User: The target is the phage gp6-like head-tail connector protein from Bacillota.

Target sequence: MDEKILLDLTKYRLGISTNVRDAYISAIIKATIKELEDEKGLKLESKNDNHVLFIADYCAWRYLSRDKDGAMPRDLQFRMHNLLVHNK

Starting nanobody, numbered sequentially along the chain: QVQLQESGGGLVQSGGSLRLSCAASRNGPFAFIMGWYRQAPGNQRELVASILIVGNAKYVDSVKGRFTISRDIAENTVYLQMNSLNPEDTAVYYCKGISSRFFRQEDYWGKGTQVTVSS

Predicted complex (target, then binder):
Amino acid sequence: MDEKILLDLTKYRLGISTNVRDAYISAIIKATIKELEDEKGLKLESKNDNHVLFIADYCAWRYLSRDKDGAMPRDLQFRMHNLLVHNK
Amino acid sequence: QVQLQESGGGLVQSGGSLRLSCAASRNGPFAFIMGWYRQAPGNQRELVASILIVGNAKYVDSVKGRFTISRDIAENTVYLQMNSLNPEDTAVYYCKGISSRFFRQEDYWGKGTQVTVSS
């Protein structure tokens, strides 16, 4: 999975045009990939557009909720479940 | 409701070129991913090319070097330039858009356009 592409897409989703937050967002991306692969057993495929979009949205949610205790949005939960059922 | 409008299909001789276009409706959301798929009779629909809103393009191996996907984000339009066409490229070509609103993924498809490559 190309982390630079994920960073660019996550920043686009967030409306962020500067590089000030890149290290922080990249850390979220790395943690998200590790969670999905190691804890959830998803085999991430860079050619799978559903994987790419999901990671960007999940990371955007993590960024937006960084200072709050918030439950994962229901639509995001459903998307994670569907990916896991259909991709391993 | 988002609608995709495809154009540029037709009949072409082997070795020829076609340019497909796909425009999303004016009031539709910008798709984070746009792509082209094709389906020949008796086969499953297959990815041909896709492009992220940030510009990264992907291609199936059989079209690399011959096809080029591009998009005009301001016009909410995706293009497929098809060069060096051969009869194996004969199929209905579908445009696909993938967007996300409030973390809900929305996929939408065009109606398809026929591409026929004669020997």

Advisor: All structures and binding effects discussed here come from computation, not from experiment.

User: What does Ile33→His do in the binder's CDR1?

Advisor: The modelled interface deteriorates sharply. Ile33 rests against target Asp49, whereas the histidine variant has no reliable docking position. A bulkier, polar ring may not fit here, so the starting design remains the incumbent.

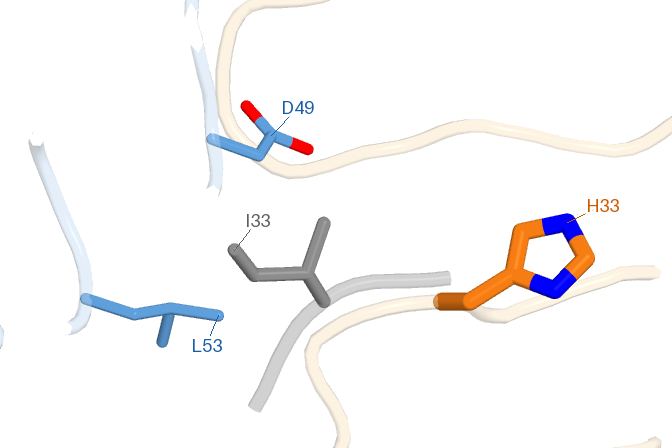
Ile33→His near target Asp49 and Leu53, with the old side chain gray, the new one orange and target residues blue. Here and below, any dashes link polar atoms that lie close in one sampled model; only those that persist from model to model count as bonds in the text.

User: And Ile98→Leu, in CDR3?

Advisor: This is predicted to bind better and becomes the incumbent. Isoleucine only grazes target Asp49, Asn50 and Leu53, while leucine settles against Asp49, perhaps because it branches farther from the backbone. Binder Arg104 also gains a salt bridge to target Asp75, though binder Leu52 loses target Val52.

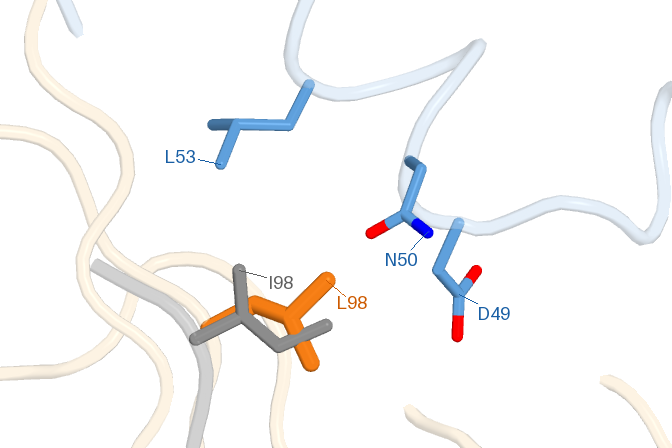
Ile98→Leu with target Asp49, Asn50 and Leu53.

User: What about Val54→Thr in CDR2?

Advisor: It is expected to help, and is carried forward. Valine lies against target Asp8 and Tyr12, threonine against Asp8 and Leu9. Threonine keeps the branched shape and adds a hydroxyl, which may suit this partly polar helix surface, although no new hydrogen bond appears.

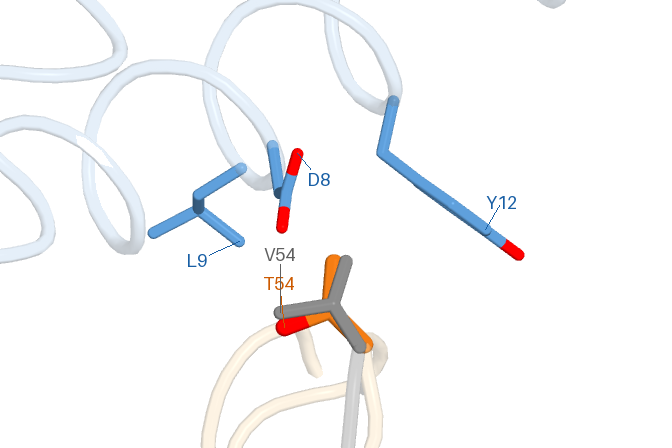
Val54→Thr with target Asp8, Leu9 and Tyr12.

User: How does Ala31→Met/Phe32→Leu fare in CDR1?

Advisor: The modelled interface improves, and both substitutions join the incumbent. Neither residue at 31 holds a steady contact. Leu32 keeps phenylalanine's contacts with target Tyr12, Arg13 and Leu53 but gives up Leu9. Binder Phe30 now meets Tyr12 and binder Ser100 hydrogen-bonds to Arg13, while binder Ile33 loses target Val52. The smaller leucine may let neighbors settle closer, but neither substitution can be credited alone.

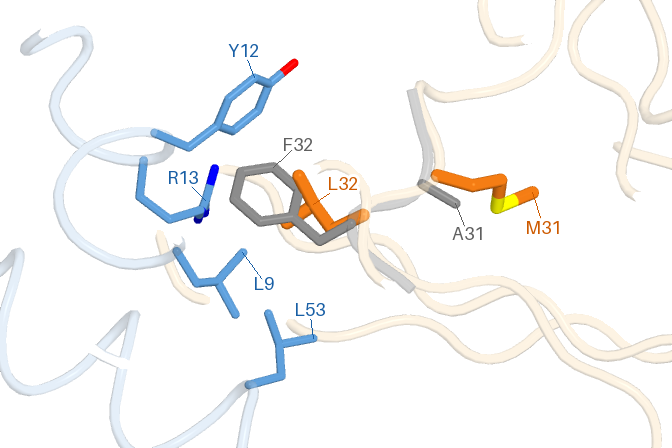
Ala31→Met/Phe32→Leu with target Leu9, Tyr12, Arg13 and Leu53.

User: What happens with Ile33→Lys/Ile53→Thr, across CDR1 and CDR2?

Advisor: The variant is predicted to bind far worse and is dropped. The isoleucines touch target Asp49 and Tyr12 respectively, and without them no dependable complex emerges. Lysine might have paired with Asp49, but losing nonpolar packing at either position could outweigh that.

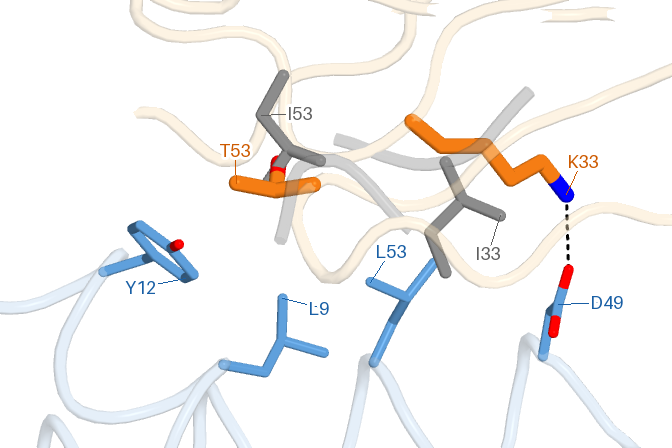
Ile33→Lys/Ile53→Thr with target Leu9, Tyr12, Asp49 and Leu53.

User: And Leu98→Met/Ser99→His in CDR3?

Advisor: The prediction is about level, so the incumbent stays. Methionine retains leucine's contacts with target Asp49 and Leu53 and adds Asn50; histidine, like serine, just brushes Leu53. Binder Phe30 loses target Tyr12, and binder Ser100 loses its backbone bond to target Arg13, possibly cancelling any gain.

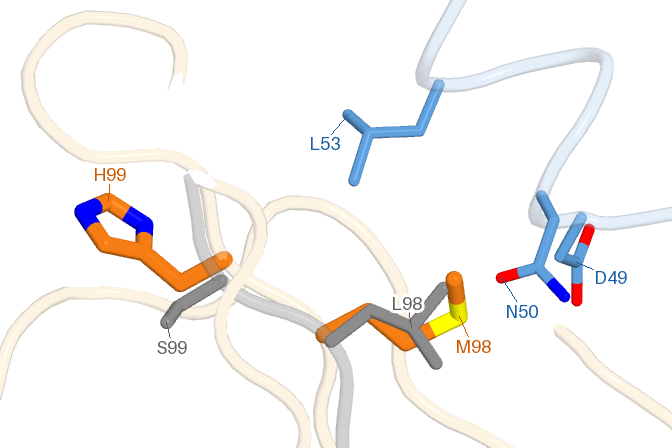
Leu98→Met/Ser99→His with target Asp49, Asn50 and Leu53.

User: What does Leu32→Asn do in CDR1?

Advisor: It is expected to hurt badly and is not kept. Leucine nestles among target Tyr12, Arg13 and Leu53; with asparagine, the binder's placement is uncertain. The side chains are similar in size, which suggests that this site needs hydrophobic character.

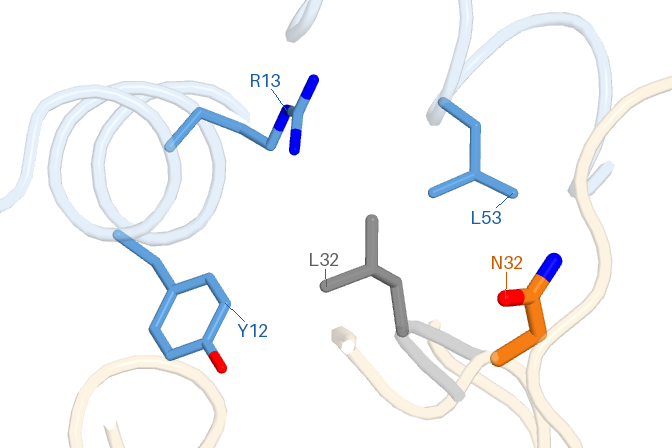
Leu32→Asn with target Tyr12, Arg13 and Leu53.

User: How about Ser100→Tyr/Gln105→Met in CDR3?

Advisor: The modelled interface deteriorates severely, leaving the incumbent in place. Ser100 hydrogen-bonds to target Arg13 and Asp57, Gln105 to Asn50 and Arg79, and both touch Leu53. The variant has no convincing bound arrangement. Tyrosine may crowd the serine's site, and methionine cannot replace the amide's bonds; either could be responsible.

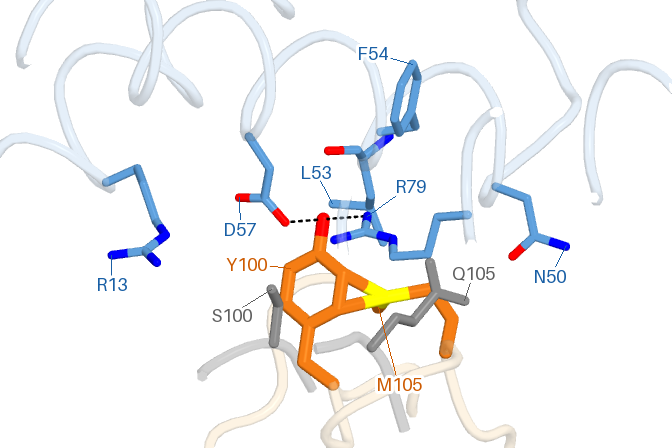
Ser100→Tyr/Gln105→Met with target Arg13, Asn50, Leu53, Asp57 and Arg79.

User: And Thr54→Asn in CDR2?

Advisor: Predicted binding is much worse, so threonine stays. Asparagine gains a hydrogen bond to target Asp8 but loses Leu9. Binder Leu32 also loses target Tyr12 and binder Ser100 a bond to target Arg13, although binder Phe103 picks up target Ala60. The compact branched shape shared by valine and threonine seems to matter more than the added bond.

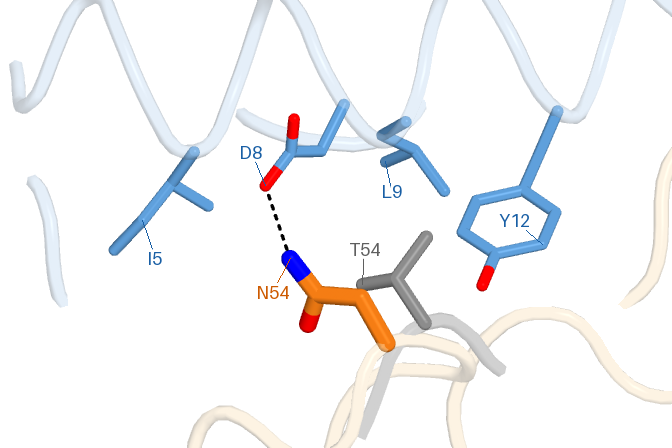
Thr54→Asn with target Ile5, Asp8, Leu9 and Tyr12.

User: What comes of Phe103→Leu in CDR3?

Advisor: This is expected to hurt and is set aside. Leucine preserves the contacts with target Asp57, Pro73 and Leu76 and the backbone bond to Arg79, but no longer reaches Trp61. The larger aromatic ring probably fills this pocket more completely.

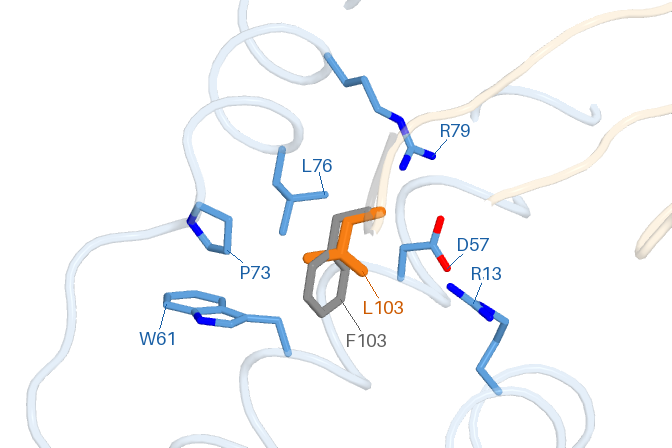
Phe103→Leu with target Asp57, Trp61, Pro73, Leu76 and Arg79.

User: What about Lys58→Glu in CDR2?

Advisor: The variant is predicted to bind far worse and is discarded. Lysine forms a salt bridge with target Asp49, bonds to the Ser46 backbone and leans on Lys47. With glutamate there is no trustworthy docking, plausibly because its negative charge repels Asp49.

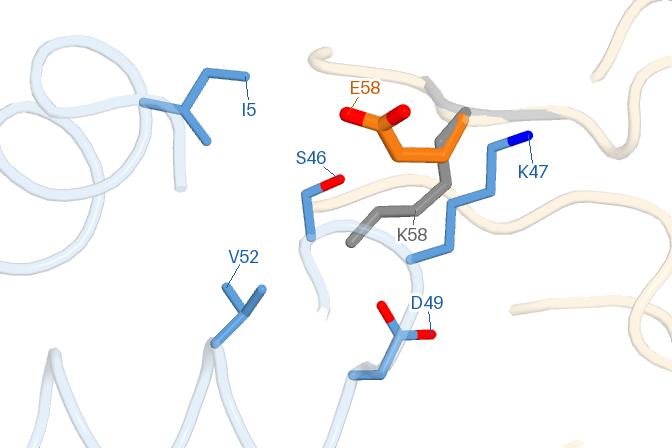
Lys58→Glu laid onto the incumbent's pose, with target Ser46, Lys47 and Asp49.

User: And Leu52→Asn, also in CDR2?

Advisor: The modelled interface deteriorates greatly, so leucine remains. It only skims target Ile5, Leu9, Asp49 and Val52, yet the asparagine variant finds no settled position. Such light contacts hardly explain the loss; leucine may shield this mostly nonpolar patch or support its own loop.

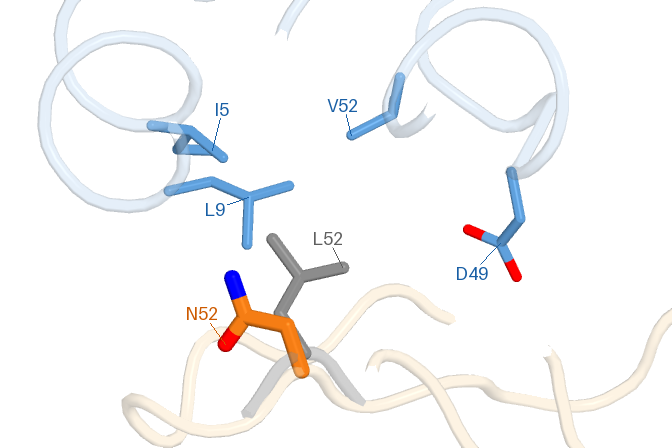
Leu52→Asn laid onto the incumbent's pose, with target Ile5, Leu9, Asp49 and Val52.

User: How does Phe30→Tyr/Leu98→Asn do, in CDR1 and CDR3?

Advisor: The pair is expected to hurt a great deal and is not adopted. Tyr30 makes fainter contact with target Tyr12 than phenylalanine does, and Asn98 keeps target Leu53 but loses Asp49. Binder Tyr59 and Asp61 also lose their backbone bond and salt bridge to target Lys47. Added polarity may loosen the packing, though the substitutions' effects cannot be separated.

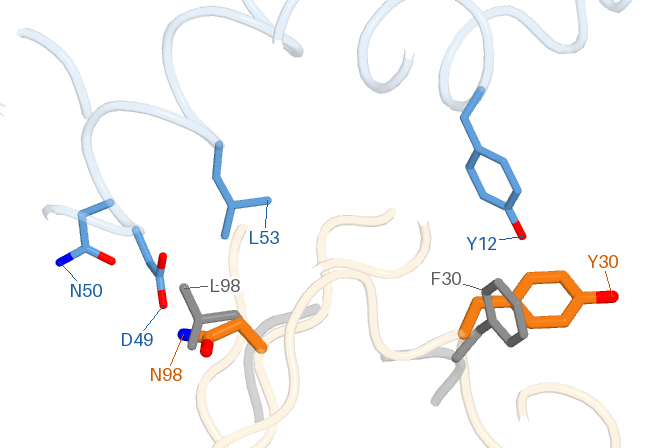
Phe30→Tyr/Leu98→Asn with target Tyr12, Asp49, Asn50 and Leu53.

User: And Ser50→Glu/Leu98→Ile, in CDR2 and CDR3?

Advisor: Predicted binding is far worse, and the incumbent holds. Ser50 hydrogen-bonds to target Asp49, while Leu98 rests on Asp49 and Leu53. The variant cannot be placed with confidence. Glutamate could crowd and repel Asp49, but this pair alone does not establish that.

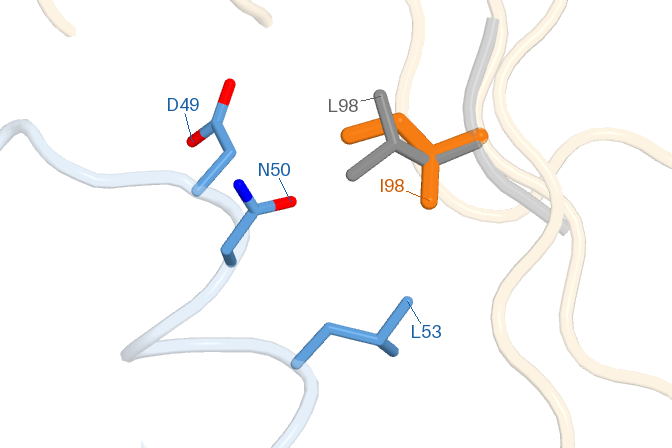
Leu98→Ile laid onto the incumbent's pose, with target Asp49, Asn50 and Leu53.

User: What does Phe102→Asp do in CDR3?

Advisor: The modelled interface improves, making this the incumbent. Both residues have only marginal contact with target Asp75, so the contacts do not explain the gain. Replacing an exposed hydrophobic ring with a water-friendly group might favor the loop.

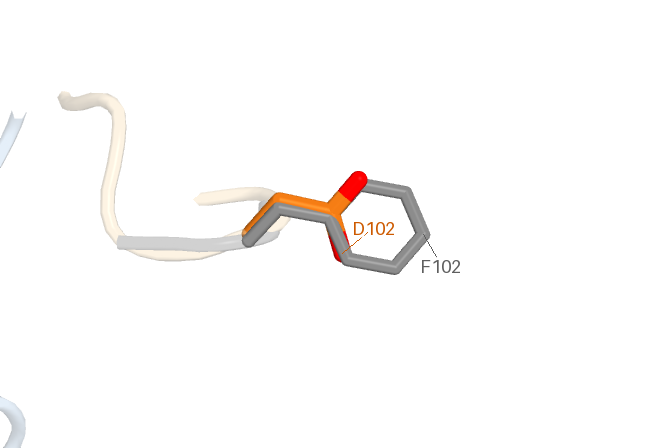
Phe102→Asp, with no target residue close enough to draw.

User: How about Phe30→Ile/Asp107→Thr, in CDR1 and CDR3?

Advisor: Predicted binding is essentially unchanged, and the pair is not retained. Position 30 loses target Tyr12, and position 107 loses its faint touch on target Asn50. Both contacts appear dispensable.

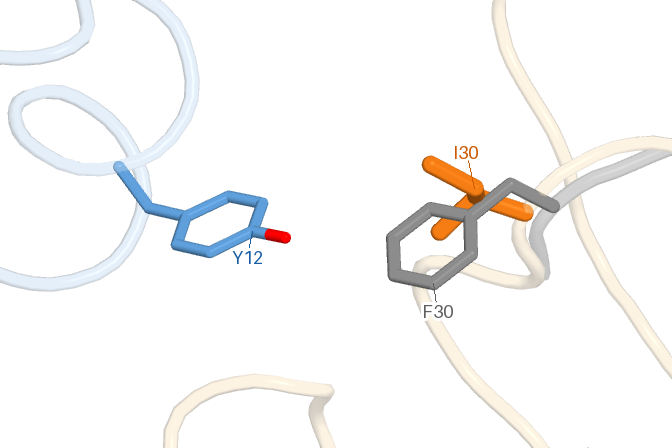
Phe30→Ile with target Tyr12.

User: And Ser99→Gly in CDR3?

Advisor: This is predicted to bind worse, so serine stays. Either residue merely grazes target Leu53, but the neighbors suffer: binder Leu98 loses Leu53, and binder Ser100 loses its backbone bond to target Arg13. Contact with target Val52 also shifts from binder Leu52 to Ile33. Glycine's flexibility may unsettle the loop.

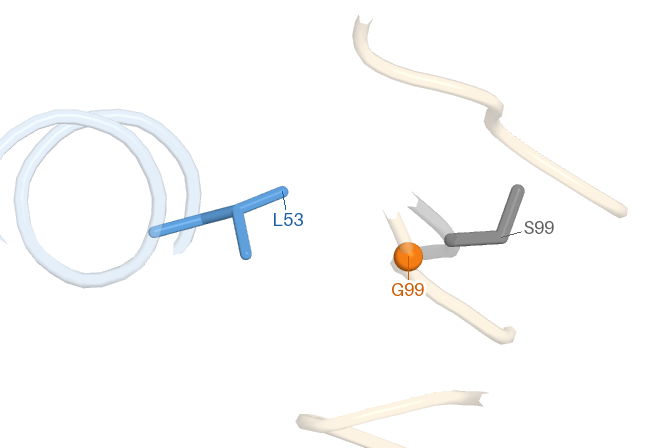
Ser99→Gly with target Leu53.

User: What about Leu98→Ile by itself?

Advisor: The prediction is about the same, and leucine is kept. Isoleucine sits more loosely against target Asp49 and Leu53, and binder Leu32 loses Leu53. Leucine's earlier advantage therefore seems to depend on the surrounding sequence. This also points to glutamate as the likely problem in Ser50→Glu/Leu98→Ile.

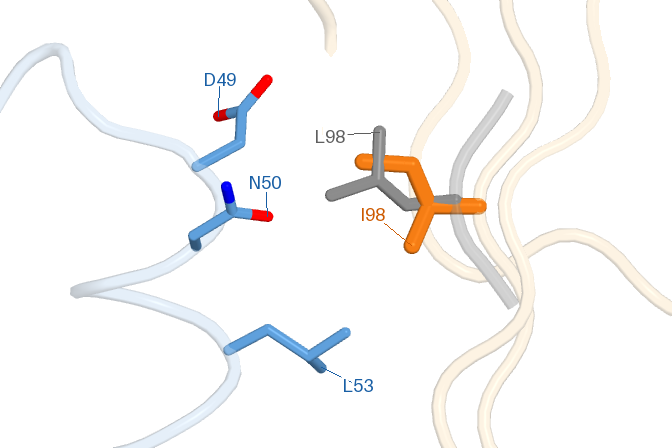
Leu98→Ile with target Asp49, Asn50 and Leu53.

User: How does Phe30→Arg/Lys58→Ile fare, in CDR1 and CDR2?

Advisor: The pair is expected to help and becomes the incumbent. Arg30 only brushes target Tyr12, where phenylalanine sat firmly. Ile58 gives up lysine's bonds to target Ser46 and Asp49 and lies against Lys47, as binder framework Leu47 now does too. Binder Leu52 trades target Val52 for Leu9, and binder Thr54 gains Tyr12. Neither substitution is isolated, but the salt bridge is evidently optional, consistent with glutamate at 58 hurting through repulsion.

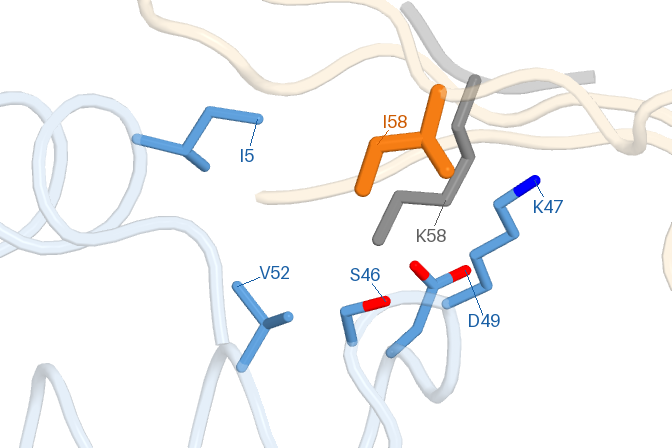
Lys58→Ile with target Ser46, Lys47 and Asp49.

User: Which design is best overall?

Advisor: The current incumbent, carrying Phe30→Arg/Ala31→Met/Phe32→Leu/Val54→Thr/Lys58→Ile/Ile98→Leu/Phe102→Asp. It is predicted to bind far better than the start, with a confidently modelled interface.

Its sequence is: QVQLQESGGGLVQSGGSLRLSCAASRNGPRMLIMGWYRQAPGNQRELVASILITGNAIYVDSVKGRFTISRDIAENTVYLQMNSLNPEDTAVYYCKGLSSRDFRQEDYWGKGTQVTVSS

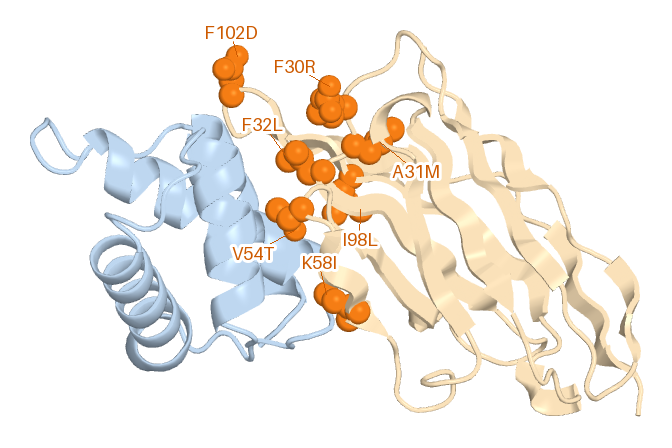
The whole final complex, with the target pale blue, the binder pale orange and side chains that differ from the start as orange spheres.

User: What does this target want from a binder?

Advisor: The predictions favor nonpolar side chains at binder positions 32, 52 and 53 against the helix carrying target Leu9, Tyr12 and Arg13, with a compact, branched threonine at 54. Around target Asp49, they favor aliphatic residues at binder 33 and 98, with hydrogen bonds from Ser50 and framework Tyr37. Target Lys47 is held by binder Leu47, Ile58, the Tyr59 backbone and Asp61.

In CDR3, they favor an aromatic Phe103 reaching target Trp61, and keeping the hydrogen bonds of Ser100 and Gln105 to target Arg13, Asp57, Asn50 and Arg79. Peripheral binder positions 30 and 102 accept charge.

The predictions argue against acidic side chains near target Asp49, and in the binder against asparagine at 32, 52 or 54, histidine at 33 and glycine at 99.